# Reading the interface of a minibinder against a DUF1496 protein

The target is a bacterial DUF1496 domain-containing protein: MRLLLLVPLLLLARPAIAQDVYYFRAPSGNIVCAMTGGGYNSARCDIFELSPTYRTRPADCDLEWGSSFEVTSASSGYVLCAGDTVNMGGSPVLPYGQTVTLGAITCYSETTGMSCVNSLGHGFTVARAQQRVF

The starting design is a 69-residue minibinder: QQDRYYKYYDDPEFNELVYEIRYQMRLVKELIQASGGGSKELFRLYMELDRELAAVVREYRRRKRRKAA

Modelled complex:
Amino acid sequence: MRLLLLVPLLLLARPAIAQDVYYFRAPSGNIVCAMTGGGYNSARCDIFELSPTYRTRPADCDLEWGSSFEVTSASSGYVLCAGDTVNMGGSPVLPYGQTVTLGAITCYSETTGMSCVNSLGHGFTVARAQQRVF
Amino acid sequence: QQDRYYKYYDDPEFNELVYEIRYQMRLVKELIQASGGGSKELFRLYMELDRELAAVVREYRRRKRRKAA
Repeated sequence: MRLLLLVPLLLLARPAIAQDVYYFRAPSGNIVCAMTGGGYNSARCDIFELSPTYRTRPADCDLEWGSSFEVTSASSGYVLCAGDTVNMGGSPVLPYGQTVTLGAITCYSETTGMSCVNSLGHGFTVARAQQRVF
Repeated sequence: QQDRYYKYYDDPEFNELVYEIRYQMRLVKELIQASGGGSKELFRLYMELDRELAAVVREYRRRKRRKAA
């Protein structure tokens, strides 16, 4: 009775409402981001070349630390323990001075870096020289 | 040497779980790349798998520390 082996992704899938996903990159190509809407409203950015601000790996993170950042509609910004990046190639550029909003979160593309902030005022800013969660 | 040890655990069942999640992530990533990055559902699934990987690793490490204490 192991039809589950023929459709392994169903074991990890859950019933879900179809949700918007928005992905983009900074003009420099050094930062890639993805946002999800709906029940798990989030924004995440990965930065490739950086002087890391968050260097102390938590004891419960065996994955990549210090270069991936996330905020949800209900959270503060935080450093993400990441298995991989959201860079799939070909993400459209979010030009400097432009923003994108999905749910309660707005991301801002600026020459000084990429920021994503939720309606509670929490989020993150990432740039090569410094990263910050709040 | 950051990546050589995070893929090996003293628990064969946990190693299999991590391998299965990483394998599914690799397959989904390849499908996204083959489609030119256009499938929102595959991208969402990839992000969910990445979060699940982090969650199972985190819980495993917390359990190991509790048993050691």

The site combines a nonpolar patch (target V21, Y23, A34, V86 and M88) with acidic loops carrying target D60, D62 and D84, plus the basic target R44. The binder meets it mainly with its second helix, supported by its first helix and N-terminal loop.

All structures and binding outcomes here are computed predictions, and none is measured. Each variant is built on, and compared with, the incumbent, meaning the best design so far.

## 1. F43K

Predicted affinity with F43K is compromised. In helix 2, binder F43 lies against target V21, Y23, A34, V86 and M88. Lysine keeps V21 and Y23 and adds a backbone hydrogen bond to Y23, but gives up the rest. Thinner coverage of the nonpolar patch may be costly in this background. The starting design remains the incumbent.

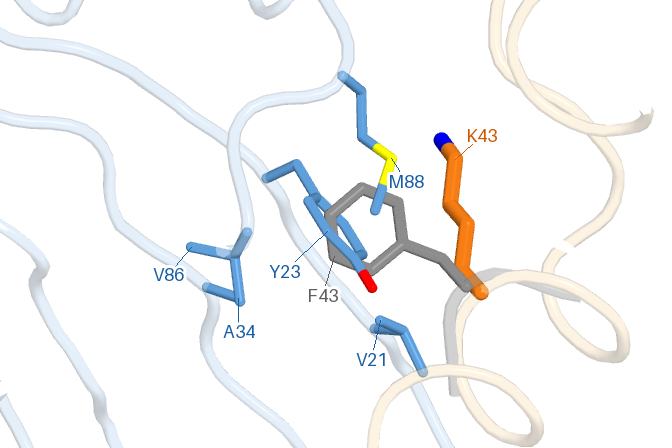
F43K, with the old side chain gray, the new one orange, and target V21, Y23, A34, V86 and M88 blue. In every panel, a dashed line is a polar contact in that particular model; the text follows the consensus of the predictions, so the two can differ.

## 2. Y46F

Carrying Y46F, the modeled complex appears more stable than the incumbent. Binder Y46, in helix 2, hydrogen-bonds to target D84 and rests against D84 and M88. Phenylalanine loses that bond, keeps the packing and also reaches target T85. A hydroxyl must shed water to enter an interface, and this one's bond may not repay the cost. Y46F is carried forward.

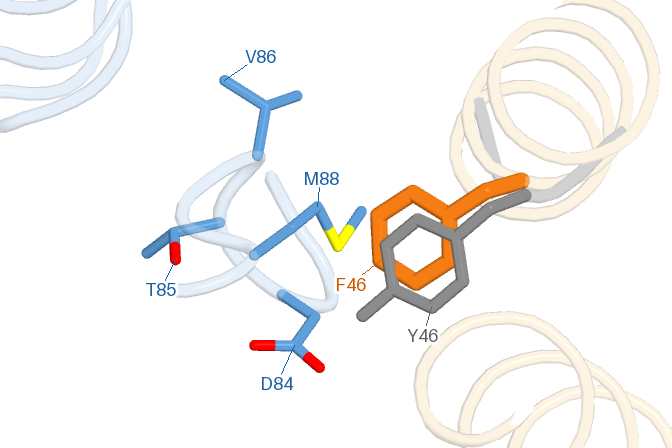
Y46F beside target D84, T85, V86 and M88.

## 3. K29Y, R44F, M47L, L53Q

Consider K29Y, R44F, M47L and L53Q, which together are predicted to worsen binding greatly. In the incumbent, K29 of helix 1 forms a salt bridge with target D84 and a hydrogen bond to the T85 backbone. Binder R44 touches target V21, binder M47 covers A34 and T36, and binder L53 meets L63. The variant cannot be placed reliably, so the loss of the lysine's charge is only one possible cause. Nothing is kept.

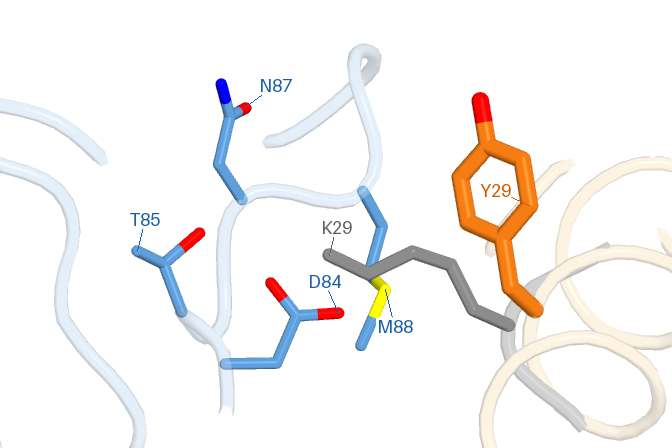
K29Y, overlaid on the earlier pose, near target D84, T85, N87 and M88.

## 4. R51W

For the R51W variant, the interface is predicted to bind far worse. Binder R51, in helix 2, leans on target Y40, whereas tryptophan only grazes Y40 and E70. The binder shifts, breaking its G37 backbone bond to target Y23 and its K40 salt bridge to target D20. A rigid ring perhaps cannot fit where a flexible chain does. The incumbent stays.

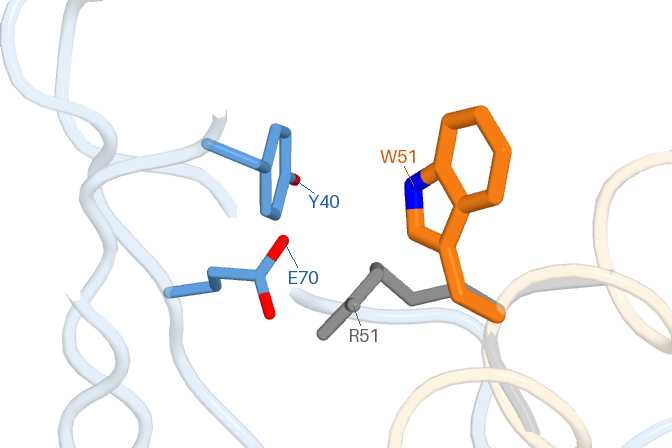
R51W near target Y40 and E70, with the old binder overlaid on the new pose.

## 5. M47A

The M47A variant's predicted affinity decreases. Binder M47 reaches from helix 2 to target A34 and T36, while alanine makes no lasting contact. Binder F43 picks up T36, but binder D50 loses its bond to the target D84 backbone. The likely lesson is that position 47 needs enough bulk to reach the target's strands. Methionine stays.

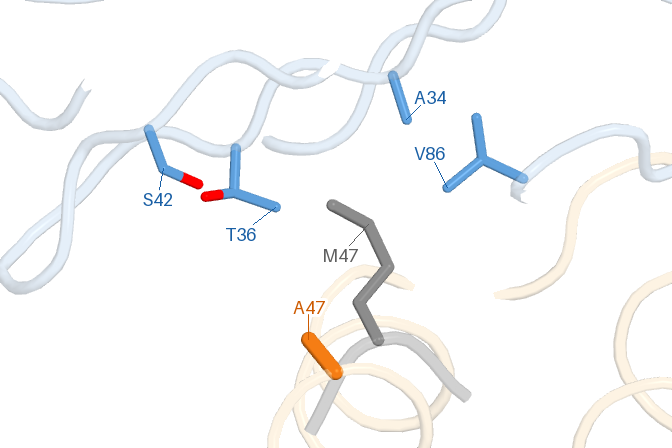
M47A facing target A34, T36, S42 and V86.

## 6. M25Q, K29W, K40Y, D50L

What is modeled here is M25Q, K29W, K40Y and D50L, and the set appears to impair binding severely. Binder M25 is marginal to the interface, but binder K29, K40 and D50 form salt bridges with target D84, D20 and R44, respectively. D50 also hydrogen-bonds to the target backbone at G83 and D84. Removing these charges plausibly explains why no dependable pose emerges, though no single replacement can be blamed. The incumbent stays.

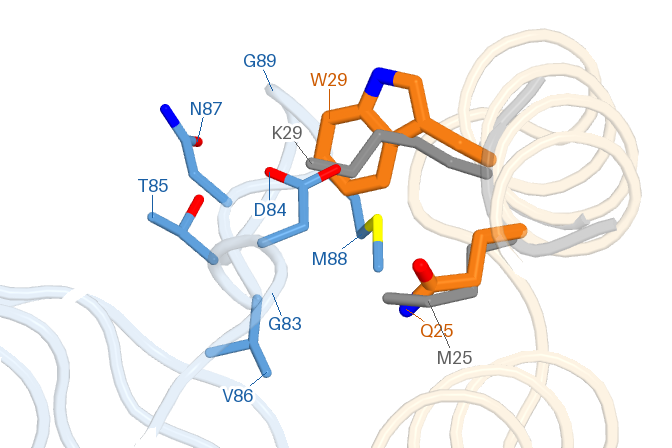
K29W and M25Q, overlaid on the earlier pose, along target G83 through G89.

## 7. Y5R, A54K, V57H, R61Y

Predicted affinity with Y5R, A54K, V57H and R61Y is badly compromised. Binder Y5 has no stable contact beforehand. In helix 2, A54 sits against target C81, V57 against target D62 and L63, and R61 pairs with the charge of D62. Crowding at position 54 or the missing salt bridge could matter, but the variant's placement is too uncertain to tell. None is kept.

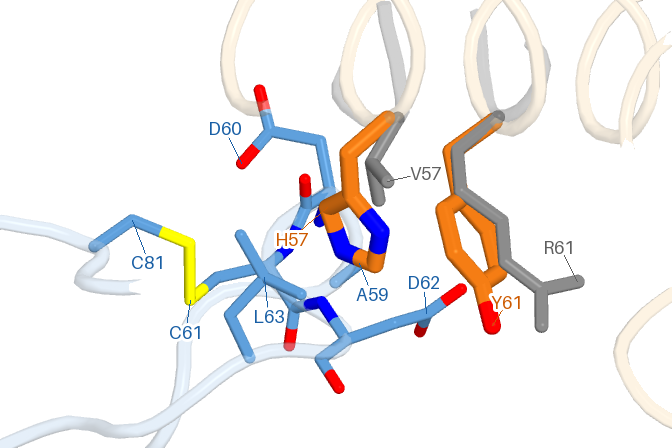
R61Y and V57H, overlaid on the earlier pose, near target D60, D62, L63 and C81.

## 8. D50M, R65Y

Carrying D50M and R65Y, the modeled complex appears far less stable than the incumbent. No trustworthy pose is found. Binder R65 only brushes target A59 and D60, so suspicion falls on D50M: methionine cannot reproduce aspartate's salt bridge to target R44 or its bonds to the G83 and D84 backbone. This remains an inference, since both residues change together. The incumbent stays.

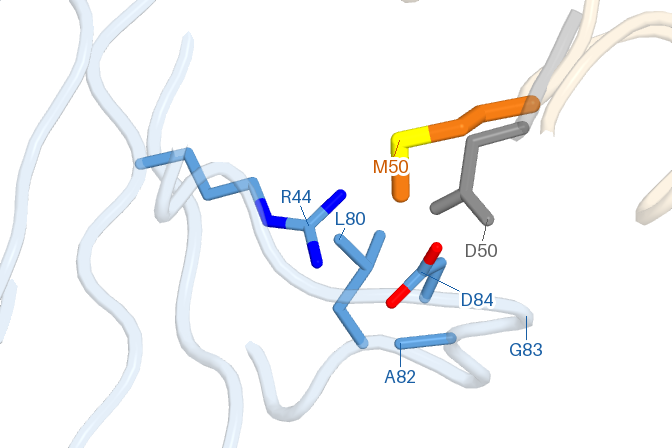
D50M, overlaid on the earlier pose, near target R44, G83 and D84.

## 9. Y9L, R44Q, L53A, V57F

Consider Y9L, R44Q, L53A and V57F, which are expected to weaken binding sharply. Binder position 9, in the N-terminal loop, loses its hydrogen bond to target D62, binder position 44 leaves target V21, and A53 scarcely reaches target L63. Binder F57 still meets D62 and L63. The binder shifts and gains some contacts, but its K40 salt bridge and M47 packing disappear, suggesting that changes near the acidic loop can unsettle the whole helix. All four are dropped.

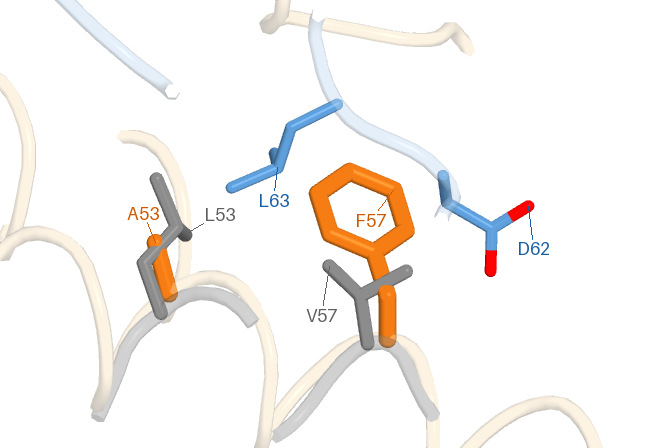
V57F and L53A beside target D62 and L63, with the old binder overlaid on the new pose.

## 10. Q2E, D3Y, D10P, M47L

For the variant with Q2E, D3Y, D10P and M47L, the interface is predicted to bind better. Binder D3 has no steady partner, but Y3 settles against target E64 and A82 through T85, hydrogen-bonds to S68 and makes a backbone bond to D84. Binder Q1 gains a backbone bond to target T85, and binder E48 a salt bridge to target R14.

The other replacements look less helpful: binder E2 approaches the like charge of target D84, P10 has no lasting contact, and L47 only skims target A34, T36 and V86. The tyrosine is thus the likeliest contributor, although it is not tested alone. All four are carried forward.

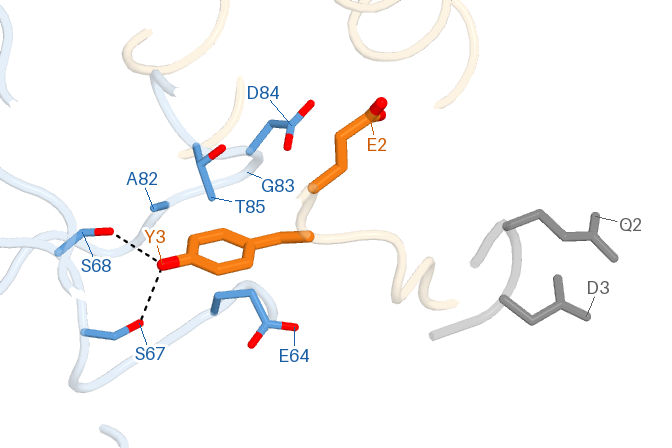
D3Y and Q2E near target E64, S68, D84 and T85, with the old binder overlaid on the new pose.

## 11. Y5F, F43Q

With Y5F and F43Q, predicted affinity increases. Binder Y5 hardly reaches target D62 and E64, while F5 lies against D62 and L63. Binder Q43 keeps target V21 and Y23 and adds a backbone bond to Y23, but releases A34, V86 and M88. Binder L47 now meets Y23, binder G37 loses its bond there, and binder K40 trades its target D20 salt bridge for a bond to the V21 backbone.

Glutamine's contacts resemble lysine's in variant 1, yet the outcome differs. F5 may outweigh a loss at position 43, or the changed surroundings may make that ring dispensable. Both replacements are carried forward.

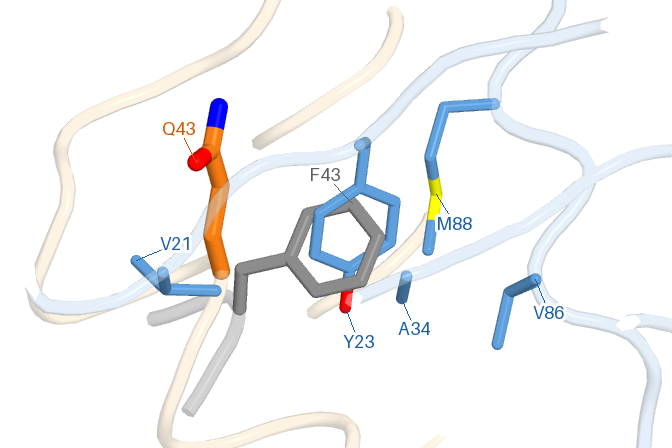
F43Q facing target V21, Y23, A34, V86 and M88.

## 12. R61K

What is modeled here is R61K, and it appears to leave binding essentially unaffected. Late in helix 2, either side chain lies along target D60 and D62 and forms a salt bridge with D62. A flexible positive residue seems sufficient. The incumbent keeps R61.

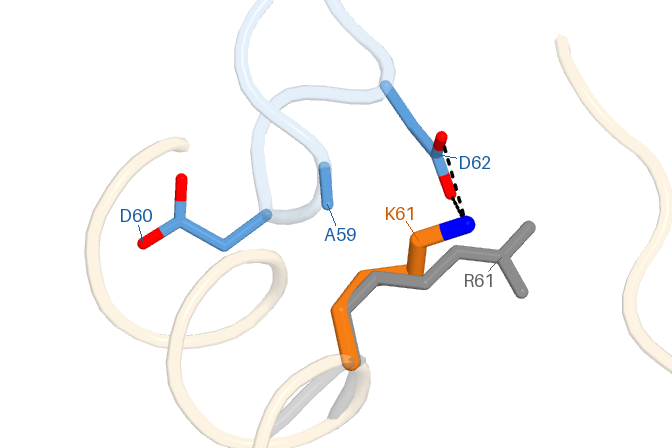
R61K beside target A59, D60 and D62.

## 13. E16Q, Q43K

Predicted affinity with E16Q and Q43K is about unaltered. Binder position 16, in helix 1, has no persistent target contact in either form, and K43 reproduces glutamine's contacts with target V21 and Y23. Binder K40 regains target D20 in place of its V21 backbone bond, and binder K29 loses a bond to target T85. These exchanges may roughly cancel. Neither replacement is kept.

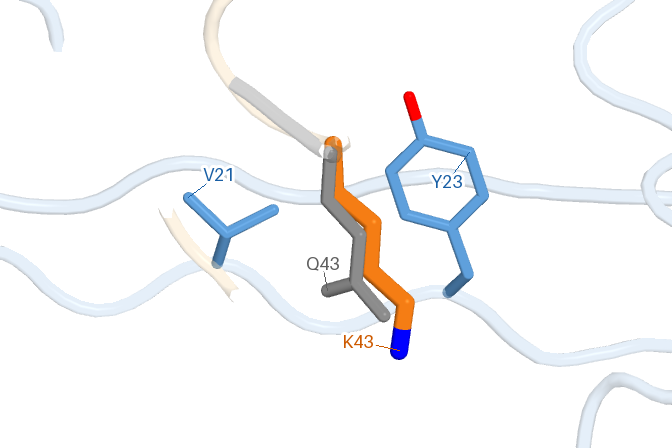
Q43K near target V21 and Y23, with the old binder overlaid on the new pose.

## 14. Q43K

Carrying Q43K alone, the modeled complex appears about as stable as the incumbent. Packing against target V21 and Y23 persists, as does the backbone bond to Y23. Both side chains offer a stretch of methylene groups, which probably matters more here than the charge at the tip. Q43 stays.

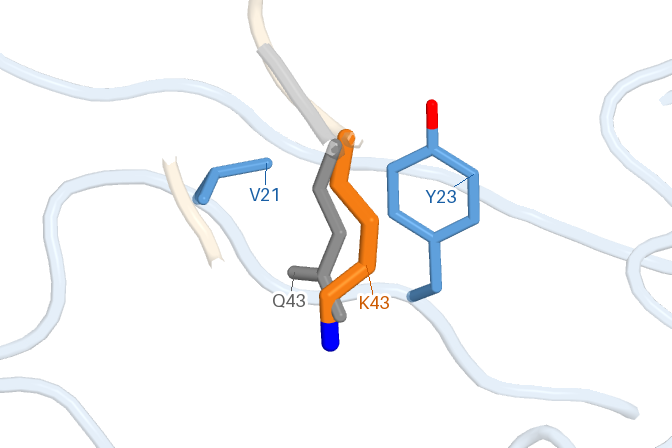
Q43K beside target V21 and Y23.

## 15. Q33A, Q43M, R44S, F46Y

Consider Q33A, Q43M, R44S and F46Y, which are predicted to worsen binding. Binder A33, in helix 1, loses touch with target M88. Binder M43 reaches M88 but lacks the backbone bond to target Y23. Binder S44 bonds to target Q19 in place of arginine's bonds to the D20 and G37 backbone, and binder Y46 bonds to the target T85 backbone while leaving D84. The result agrees with the earlier preference for F46, though any of the four may contribute. The incumbent stays.

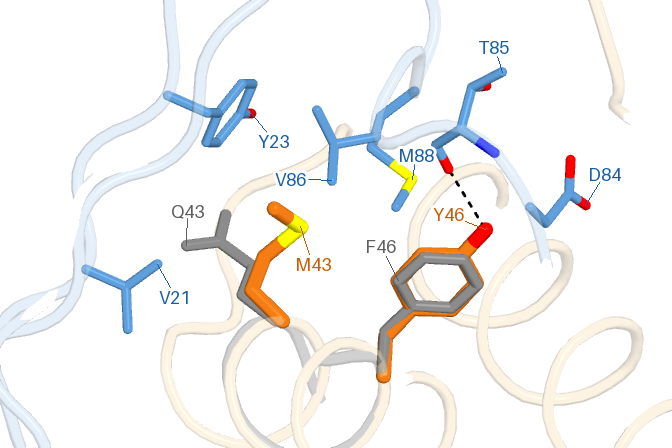
F46Y and Q43M near target V21, Y23, D84, T85 and M88, with the old binder overlaid on the new pose.

## 16. Y3N, F5Y, D50F, V57Y

For the variant with Y3N, F5Y, D50F and V57Y, the interface is predicted to bind far worse. No reliable arrangement emerges, leaving only the old contacts as clues. The binder gives up the Y3 ring that covers target A82 through T85 and the D50 charge that pairs with target R44, while positions 5 and 57 grow beside target D62. Any of these could be responsible, and none is kept.

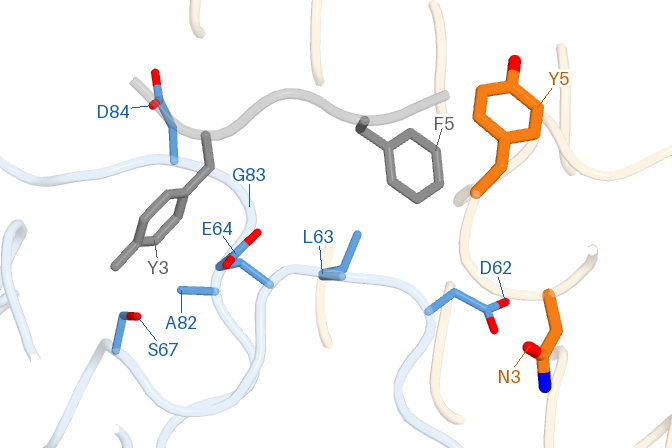
Y3N and F5Y, overlaid on the earlier pose, near target D62, L63, E64, S67 and D84.

## The final design and what the target favors

The best design is variant 11: QEYRFYKYYPDPEFNELVYEIRYQMRLVKELIQASGGGSKELQRLFLELDRELAAVVREYRRRKRRKAA

It carries Q2E, D3Y, Y5F, D10P, F43Q, Y46F and M47L. Its interface is modeled with confidence, and it is predicted to bind far better than the start.

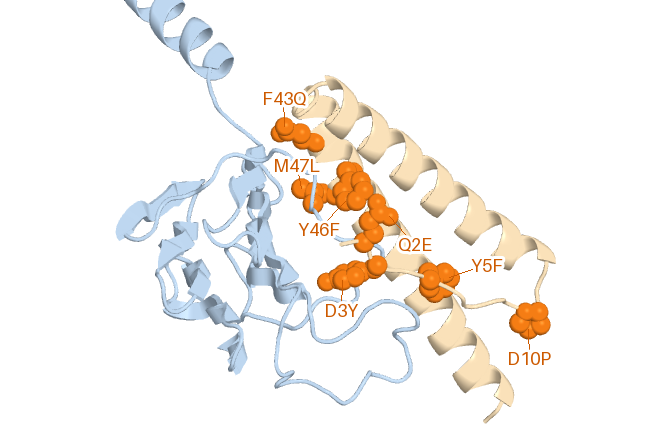
The final complex, with the target pale blue, the binder pale orange and side chains that differ from the start as orange spheres.

The predictions favor a binder that surrounds the target loop from A82 to M88. That means phenylalanine over tyrosine at binder position 46 and, judging from contacts and combined replacements, tyrosine at 3, lysine at 29 and aspartate at 50, facing target R44. Toward target D60, D62 and L63, the favored design offers aromatic rings at 5 and 9, aliphatic side chains at 53 and 57, and either arginine or lysine at 61. Over the target's strands, it uses a sizable nonpolar residue at 47, while glutamine and lysine serve about equally at 43 in the final background.

The predictions disfavor alanine at binder position 47, tryptophan at 51 and, in the starting background, lysine at 43. Every variant that puts a hydrophobic residue in place of binder D50 also loses a dependable pose, always alongside other changes, so the cautious choice is to keep that aspartate.